Side-chain changes in a minibinder for 2-oxo-tetronate isomerase

The target is the enzyme 2-oxo-tetronate isomerase from Cupriavidus necator. The site is a surface of loops and helices that mixes hydrophobic and charged side chains, and the binder is a helical protein of 78 residues.

Target sequence: MPRFAANLSMMYNEHAFLDRFAAAAADGFRAVEFLFPYEHAAAELRARLDANGLTQALFNAAPGDWAAGERGLAALPGREADFRGTIGRALEYAGVIGNDRIHVMAGLIPADADRARCRATYLENLAFAANAAAAQGVTVLIEPINTRDMPGYFLNRQDDGQAICKEVGAANLKVQFDCYHCQIVEGDVAMKLKRDIAGIGHIQIAGVPERHEPDVGELNYPYLFEVMDTLGYDGWIGCEYRPRAGTSAGLGWLKPYLGR

Starting binder: ETPLARELRKLKKSPSDAAADEFFAWVEKNIPEDGEEGEAARRARAMYDLYLRDYGSDDPHFFSSLFISLFLILFGPP

The predicted pose of the binder on its target:
């Protein structure tokens, strides 16, 4: 049976961030995720989770300077000390919030970059992150992301993500499988889920191509949810989409799965 | 770094009603009304107006919540 987490960075934007926890719980969500918690004290986030009976499914390690165009540090040679700092801070937050997953973004790679060097840096930084996270029972996630939305992003394909995890060899390093990105880059989403399920630590959904509700667009999500159940996926499914209108008004697609 | 990113960083460093008004005035003057950038700018302004109406800028979490939303609207999610 699929279990959904509301992405509070993208959903419930009708509310100030700390009020989004209650709004999601009122709609029947039992878990949440978000991108970056660092504008709020970890204890304040924990209080909102506790008050609303919510589990934190994941959040991201800091990606560098987002407004300046940085989209992760892990694959960037020369940024290793900054990267290690982002992992330490993420693990501090996870220790208070109680989530057992942290997404680490790879970074944007210049067209003239030495990709082999970037890949070597990525492997070393992921090994560090996985080792540090293991002490707290935290799984590190890497996400293949499409280059239409994020030009130059280092990690784009599911098989590359699985290969990187295998080469690092950490039991607590897995792929975050975003169906939206997978469809844009390569398609054949059900077969990728089947092929890679053992190495998937989190799944995300949005309608394709517009990144709205999962019942809008080209992907057959009811079918994909059945595939996930048949495969024995027992993790969270992160709802990372922009509501077309009010968040709650767009949740008709969720109702068949509530109370199960 | 784009001029939009620089202006948003100024607001983040010294948040106030006046600084937010200056930021959105800059956006209105400098971001074309049509296309994807114009649509993002309109969504960002609508979010700011919604937050002012429903929360007011004296709410202790007003600007932190606003910045989370603005970064995603103006610069895109992962």
């Amino acid at each position: 049976m699929p279990r959904f987490a509301a992405n509070l960075s993208m959903m419930y934007n009708e509310h100030a961030f700390l009020d989004r926890f209650a709004a999601a719980a009122a709609d029947g969500f039992r878990a949440v995720e978000f991108l970056f918690p660092y504008e709020h004290a970890a204890a304040e986030l924990r209080a909102r989770l506790d008050a609303n009976g919510l589990t934190q499914a994941l959040f991201n390690a800091a990606p560098g300077d987002w407004a300046a165009g940085e989209r992760g540090l892990a694959a960037l040679p020369g940024r290793e000390a900054d990267f290690r700092g982002t992992i330490g801070r993420a693990l501090e937050y996870a220790g208070v919030i109680g989530n057992d997953r942290i997404h680490v973004m790879a970074g944007l790679i210049p067209a003239d970059a030495d990709r082999a060097r970037c890949r070597a840096t990525y492997l070393e930084n992921l090994a560090f992150a996985a080792n540090a996270a293991a002490a707290q029972g935290v799984t590190v996630l890497i996400e293949p992301i499409n280059t239409r939305d994020m030009p130059g992003y280092f990690l784009n394909r599911q098989d590359d993500g699985q290969a990187i995890c295998k080469e690092v060899g950490a039991a607590n390093l897995k792929v975050q499988f975003d169906c939206y990105h997978c469809q844009i880059v390569e398609g054949d989403v059900a077969m990728k889920l089947k092929r890679d399920i053992a190495g998937i630590g989190h799944i995300q959904i949005a309608g394709v191509p517009e990144r709205h509700e999962p019942d809008v667009g080209e992907l057959n999500y009811p079918y994909l949810f059945e595939v996930m159940d048949t495969l024995g996926y027992d993790g969270w499914i992160g709802c990372e989409y922009r509501p077309r209108a009010g968040t709650s008004a767009g949740l008709g697609w969720l109702k068949p799965y509530l109370g199960r | 770094e784009t001029p939009l990113a620089r202006e948003l960083r100024k607001l983040k460093k010294s948040p106030s009603d006046a600084a937010a008004d200056e930021f959105f005035a800059w956006v209105e003057k400098n971001i074309p009304e049509d296309g994807e950038e114009g649509e993002a700018a309109r969504r960002a302004r609508a979010m700011y107006d919604l937050y002012l109406r429903d929360y007011g800028s004296d709410d202790p979490h007003f600007f932190s919540s606003l910045f989370i939303s603005l970064f995603l609207i103006l610069f895109g999610p992962p």

All structures and effects on binding here are computed, and none has been tested by experiment. Each candidate makes one change to the parent, meaning the best design so far, and is compared with it.

Problem: Which direction does predicted binding move with R9Y?

Solution: Downward. In the parent, R9 on helix 1 forms a salt bridge with the target's D65. Tyrosine has no positive charge to offer that carboxylate, a likely reason for the loss, although the candidate cannot be placed reliably on the target.

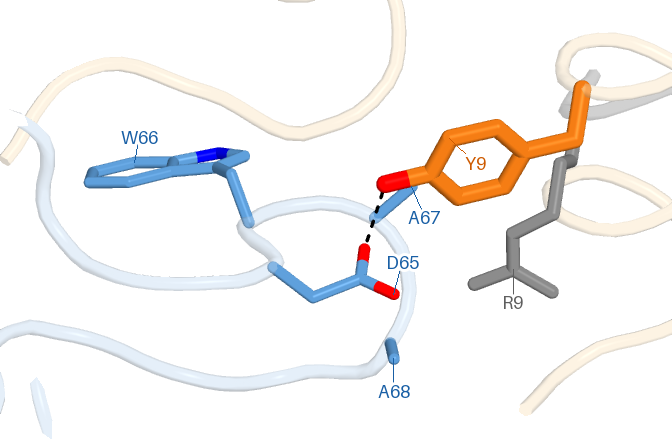
R9Y, with the old side chain in gray, the new one in orange, and target residues D65, W66, A67 and A68 in blue. Here and below, any dashes link polar atoms that lie close in one sampled model; only those that persist from model to model count as bonds in the text.

Problem: Does P78I cost anything in predicted binding?

Solution: Yes, some is lost. P78 ends the binder's tail, resting against the target's L35, W66 and M105 while its backbone hydrogen bonds to H181 and R211. Isoleucine is also hydrophobic, so proline's compact, rigid ring may be what matters. The new contacts are uncertain.

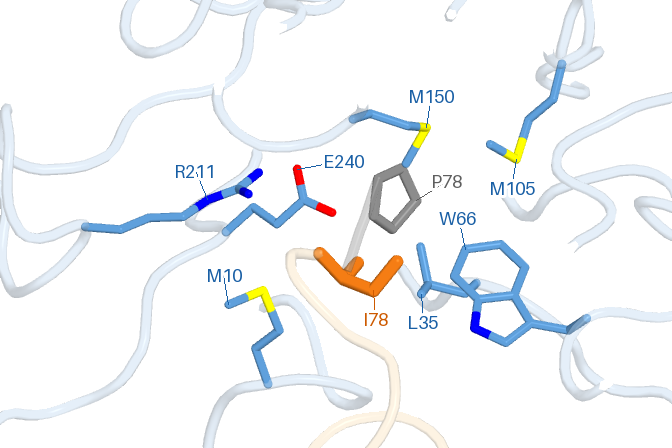
P78I among target residues including L35, W66, M105 and R211.

Problem: Is G76F predicted to strengthen or weaken binding?

Solution: To weaken it. G76, in the same tail, makes a backbone hydrogen bond to the target's W66. Glycine fits tight spaces and unusual backbone angles, and phenylalanine plausibly does neither here, though no dependable pose confirms this.

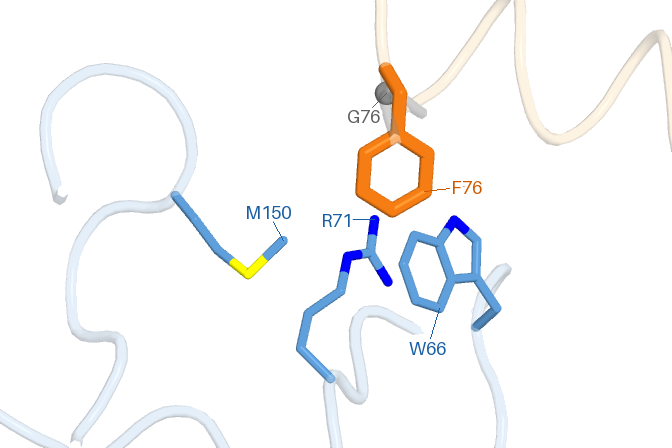
G76F laid onto the parent's pose, with target residues W66, R71 and M150.

Problem: Is the Y55N candidate expected to hold onto the target as well as the parent?

Solution: No, less well. Y55 on helix 3 lies against the target's H15 and A16, and hydrogen bonds to D19 and the A16 backbone. The short, polar asparagine probably replaces that packing poorly, but its placement is unresolved.

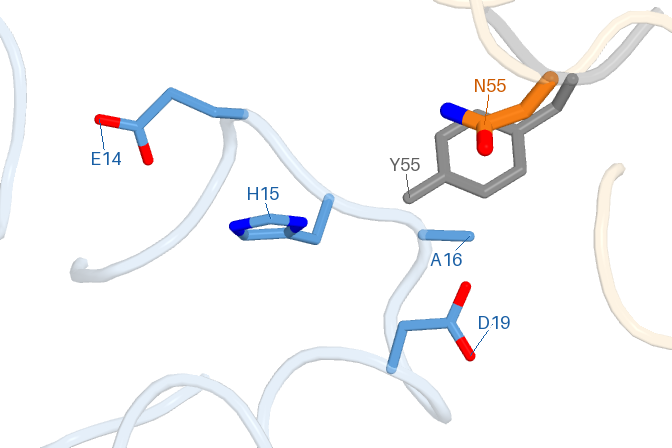
Y55N laid onto the parent's pose, with target residues E14, H15, A16 and D19.

Problem: Which way does computed binding go with A5Q?

Solution: Down. A5 on helix 1 makes a small nonpolar contact with the target's A67. Glutamine's polar amide may be a poor partner for that methyl group, though the modeled complex is too uncertain to show it.

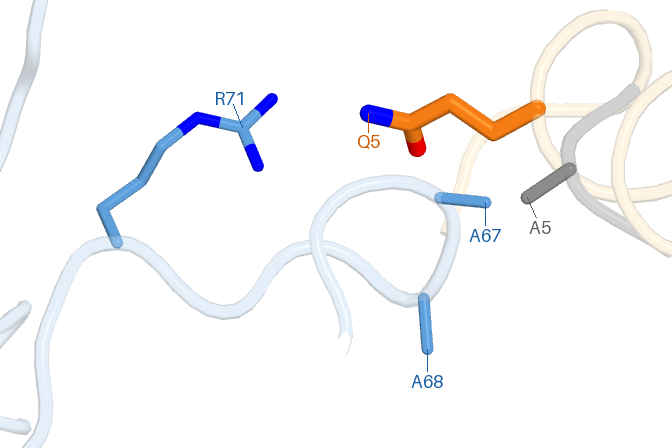
A5Q beside target residues A67, A68 and R71.

Problem: Does Y55K carry a cost in predicted binding?

Solution: Yes, and the starting design remains the parent. Lysine could in principle pair with the target's D19, but no trustworthy arrangement emerges. A flexible, charged chain seems a poor substitute for the ring lying on the target's H15 and A16.

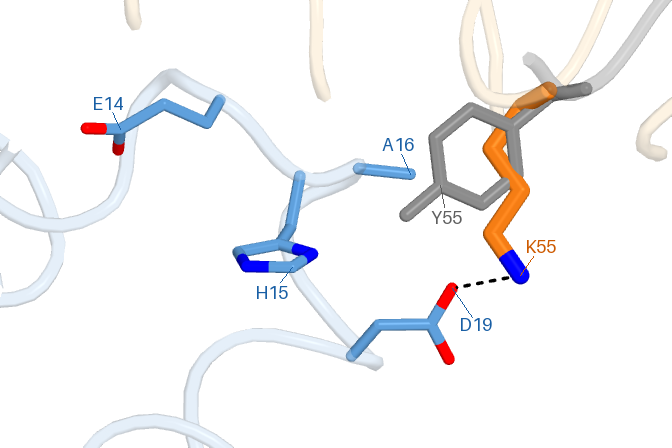
Y55K beside target residues E14, H15, A16 and D19.

Problem: Is F71M predicted to strengthen or weaken binding?

Solution: To strengthen it greatly, and this candidate becomes the parent. F71 on helix 4 touches only the target's A67, whereas M71 reaches both W66 and A67. Methionine is hydrophobic but can bend, which probably lets it settle against the tryptophan where a rigid ring does not.

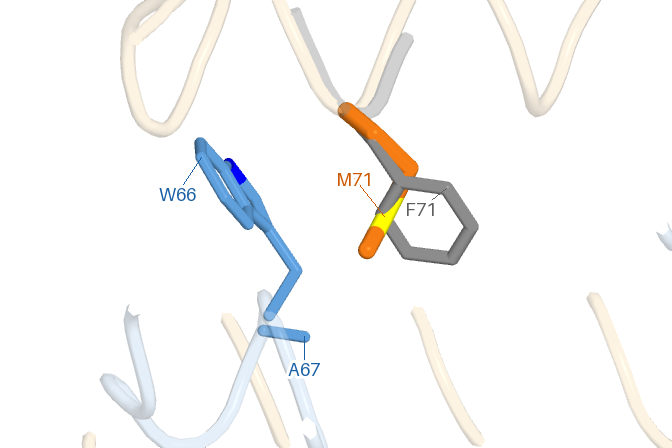
F71M with target residues W66 and A67.

Problem: Is the Y51E candidate expected to hold on as well as before?

Solution: No, far less well. Y51 on helix 3 sits against the target's H15 and hydrogen bonds to R20 and the backbones of N13 and H15. With glutamate, the binder has no well-defined position. Its charge may be unwelcome near the target's E14 and D19, despite the neighboring arginine.

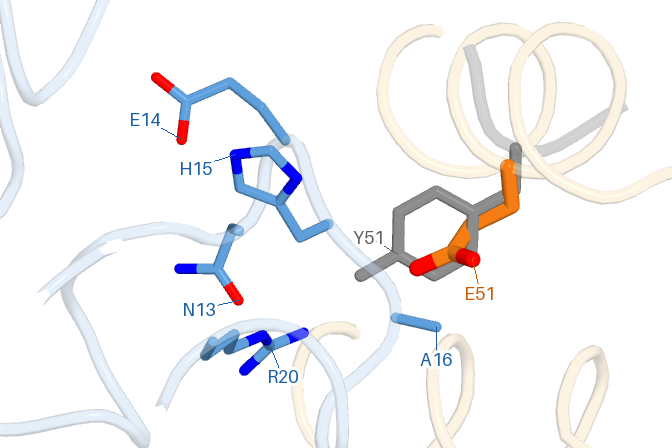
Y51E laid onto the parent's pose, with target residues N13, E14, H15, A16 and R20.

Problem: Which direction does predicted binding move with Y51L?

Solution: Upward, so Y51L is carried forward with F71M. Leucine gives up tyrosine's hydrogen bonds and only grazes the target's A16, but the surrounding interface shifts. The binder's L50 moves from the target's E14 to A16, Y55 trades packing on H15 for D19, and H61 gains contact with E44. The binder's R43 also no longer lies near the like charge of the target's R242. The benefit may come from this resettling more than from leucine's own contact.

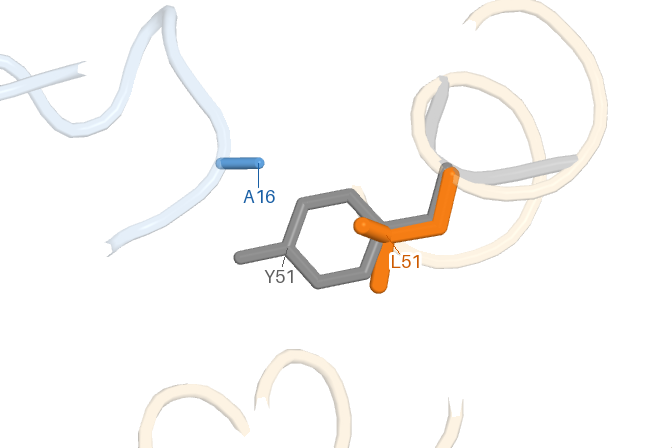
Y51L beside target residue A16, with the old binder laid onto the new pose.

Problem: Does H61D cost anything in modeled binding?

Solution: Yes, a great deal. H61 on helix 4 contacts the target's L18 and E44 and hydrogen bonds to the latter. Aspartate keeps only L18, and the binder's S64 and I68 lose touch with the target's H40, S64 turning to the E39 backbone. A short acid apparently cannot span this part of the site.

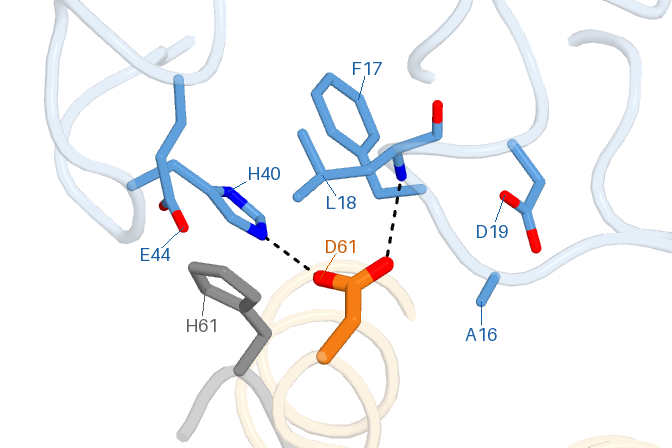
H61D among target residues including L18, H40 and E44.

Problem: Is S69D predicted to strengthen or weaken binding?

Solution: To strengthen it, making F71M/Y51L/S69D the parent. On helix 4, serine's hydrogen bond to the target's R20 becomes a salt bridge. The charge pairing appears to outweigh two lost contacts, between the binder's I68 and the target's H40, and between the binder's L72 and the target's S9.

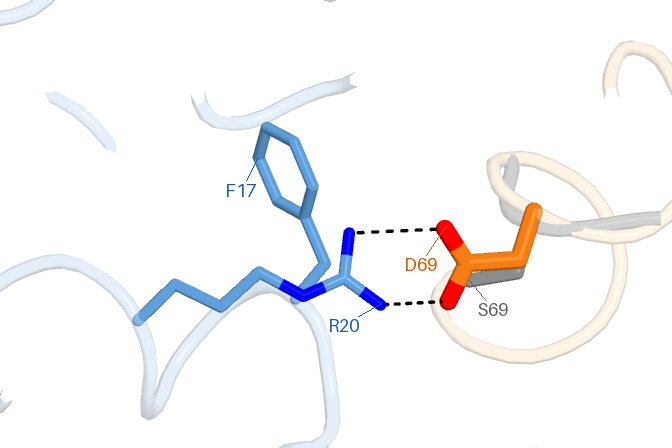
S69D with target residues F17 and R20.

Problem: Is the Y55V candidate expected to hold on as well as the parent?

Solution: Yes, about as well, so the parent stays. Valine loses the hydrogen bond to the target's D19 and only brushes A16. Meanwhile the binder's L50 and L51 gain contacts with the target's E14 and A16, respectively, which may compensate. In this parent, tyrosine's hydrogen bond seems dispensable.

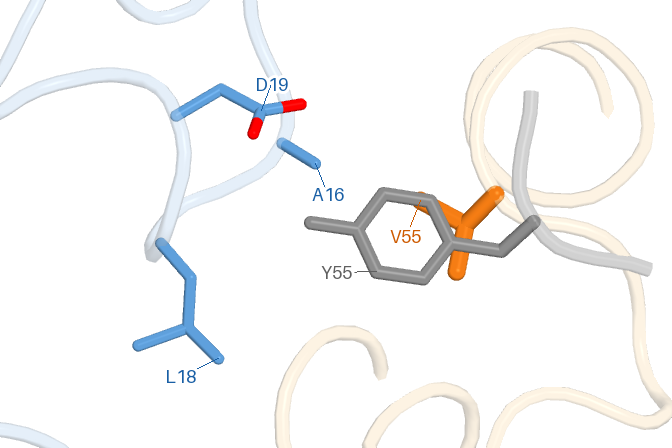
Y55V beside target residues A16, L18 and D19.

Problem: Which way does computed binding go with F75D?

Solution: Down. F75, at the end of helix 4, leans on the target's A67 and makes a backbone hydrogen bond to its R71. Aspartate only skims the target's W66, A67 and R71 and forms no salt bridge, so it seems to surrender packing for nothing in return.

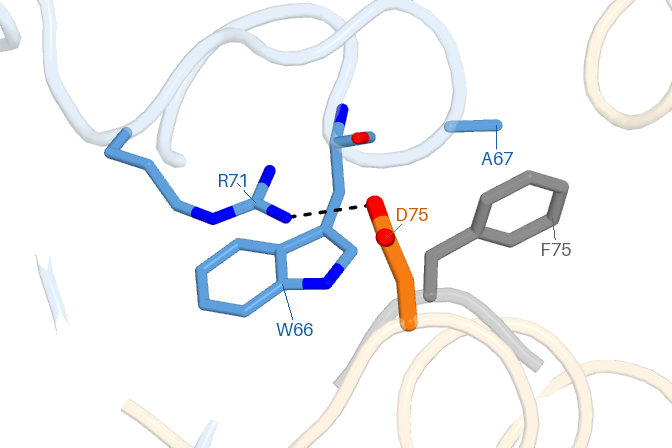
F75D with target residues W66, A67 and R71.

Problem: Does A5L cost anything in predicted binding?

Solution: No, binding holds about level, and the parent keeps alanine. Leucine touches the target's A68 as well as A67, without evident benefit. Taken with A5Q, made in an earlier parent, this suggests that the position accepts extra size more readily than polarity.

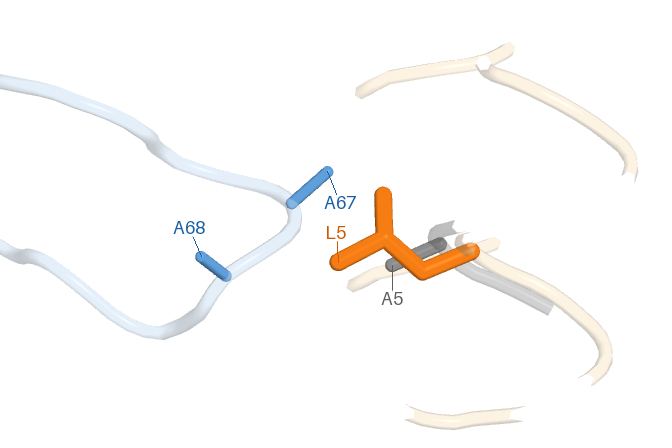
A5L beside target residues A67 and A68.

Problem: Is Y55R predicted to strengthen or weaken binding?

Solution: To weaken it sharply. Arginine forms a salt bridge with the target's D19, but loses the packing on A16 and comes close to the target's R48. The shifts elsewhere match those of the tolerated Y55V, which points to arginine itself, perhaps through repulsion from R48. The loss with lysine fits that reading.

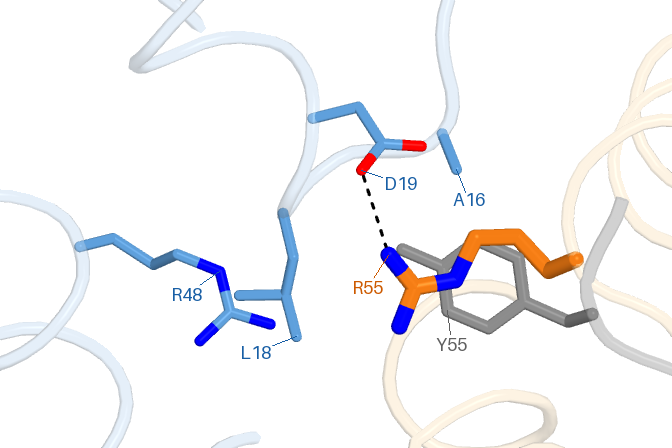
Y55R with target residues A16, L18, D19 and R48.

Problem: Is the D69N candidate expected to hold on as well as before?

Solution: No, much less well. Asparagine has nearly aspartate's shape but no charge, and the salt bridge with the target's R20 becomes a hydrogen bond. The binder's L50 also leaves the target's H15 and A16, and its F67 leaves E39, although its L72 regains S9. Together with S69D, this suggests that negative charge is what counts here.

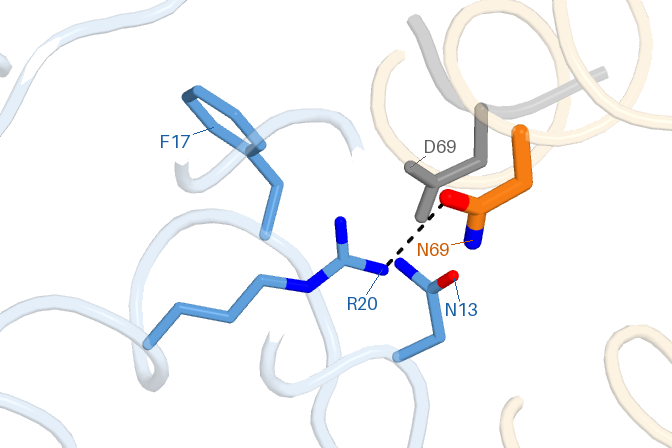
D69N with target residues N13, F17 and R20.

Problem: Which direction does predicted binding move with H61E?

Solution: Nowhere; it stays about flat, and histidine is retained. Glutamate keeps contact with the target's L18 and E44 and adds a hydrogen bond to H40, perhaps offsetting its nearness to the negative E44. The binder's S64 switches from the target's H40 to the E39 backbone, as with H61D. Since both acids carry the same charge, shorter reach is the likelier explanation for aspartate's result.

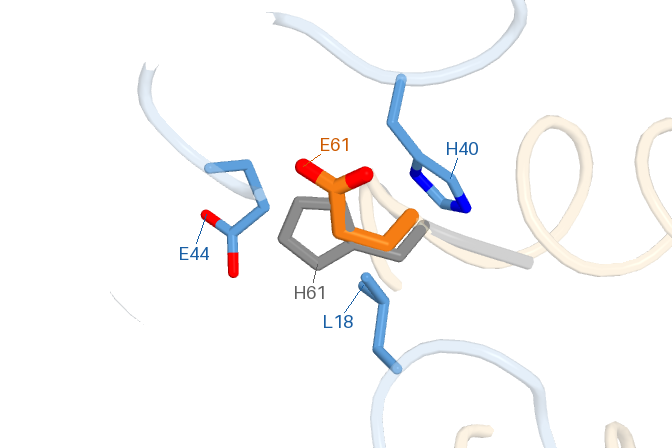
H61E beside target residues L18, H40 and E44.

Problem: Does F75M carry a cost in modeled binding?

Solution: Yes, a large one, and phenylalanine stays. Methionine keeps the backbone hydrogen bond to the target's R71 and touches both W66 and A67, while the binder's M71 loses its contact with A67. These modest differences do not explain so large a drop.

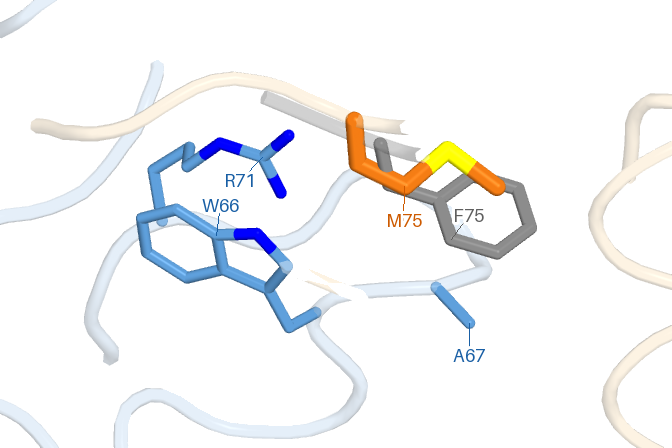
F75M with target residues W66, A67 and R71.

The best design overall is Y51L/S69D/F71M, which has a confidently modeled interface and is predicted to bind far better than the start.

Final binder: ETPLARELRKLKKSPSDAAADEFFAWVEKNIPEDGEEGEAARRARAMYDLLLRDYGSDDPHFFSSLFIDLMLILFGPP

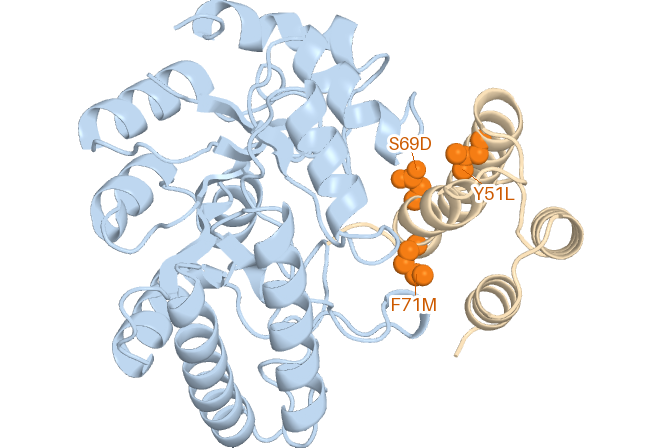
The final complex, with the target in pale blue, the binder in pale orange, and the Y51L/S69D/F71M side chains as orange spheres.

The predictions favor a binder whose helix 4 supplies both hydrophobic fit and a well-placed charge. That means a flexible methionine at 71 against the target's W66 and A67, phenylalanine at 75 beside it, and aspartate at 69 paired with the target's R20. Binder position 61 does best with enough length to reach both L18 and E44 on the target, as histidine and glutamate have. On helix 3, leucine is preferred at 51, and tyrosine or valine serves at 55. The predictions also favor keeping G76 and P78 in the tail, R9 opposite the target's D65, and a nonpolar residue at 5.

They argue against positive charge or asparagine at binder position 55, glutamate at 51, aspartate at 61, a neutral residue at 69, and aspartate or methionine at 75. An added contact or salt bridge does not by itself improve predicted binding: the side chain also has to suit the shape and charge of its other neighbors on the target.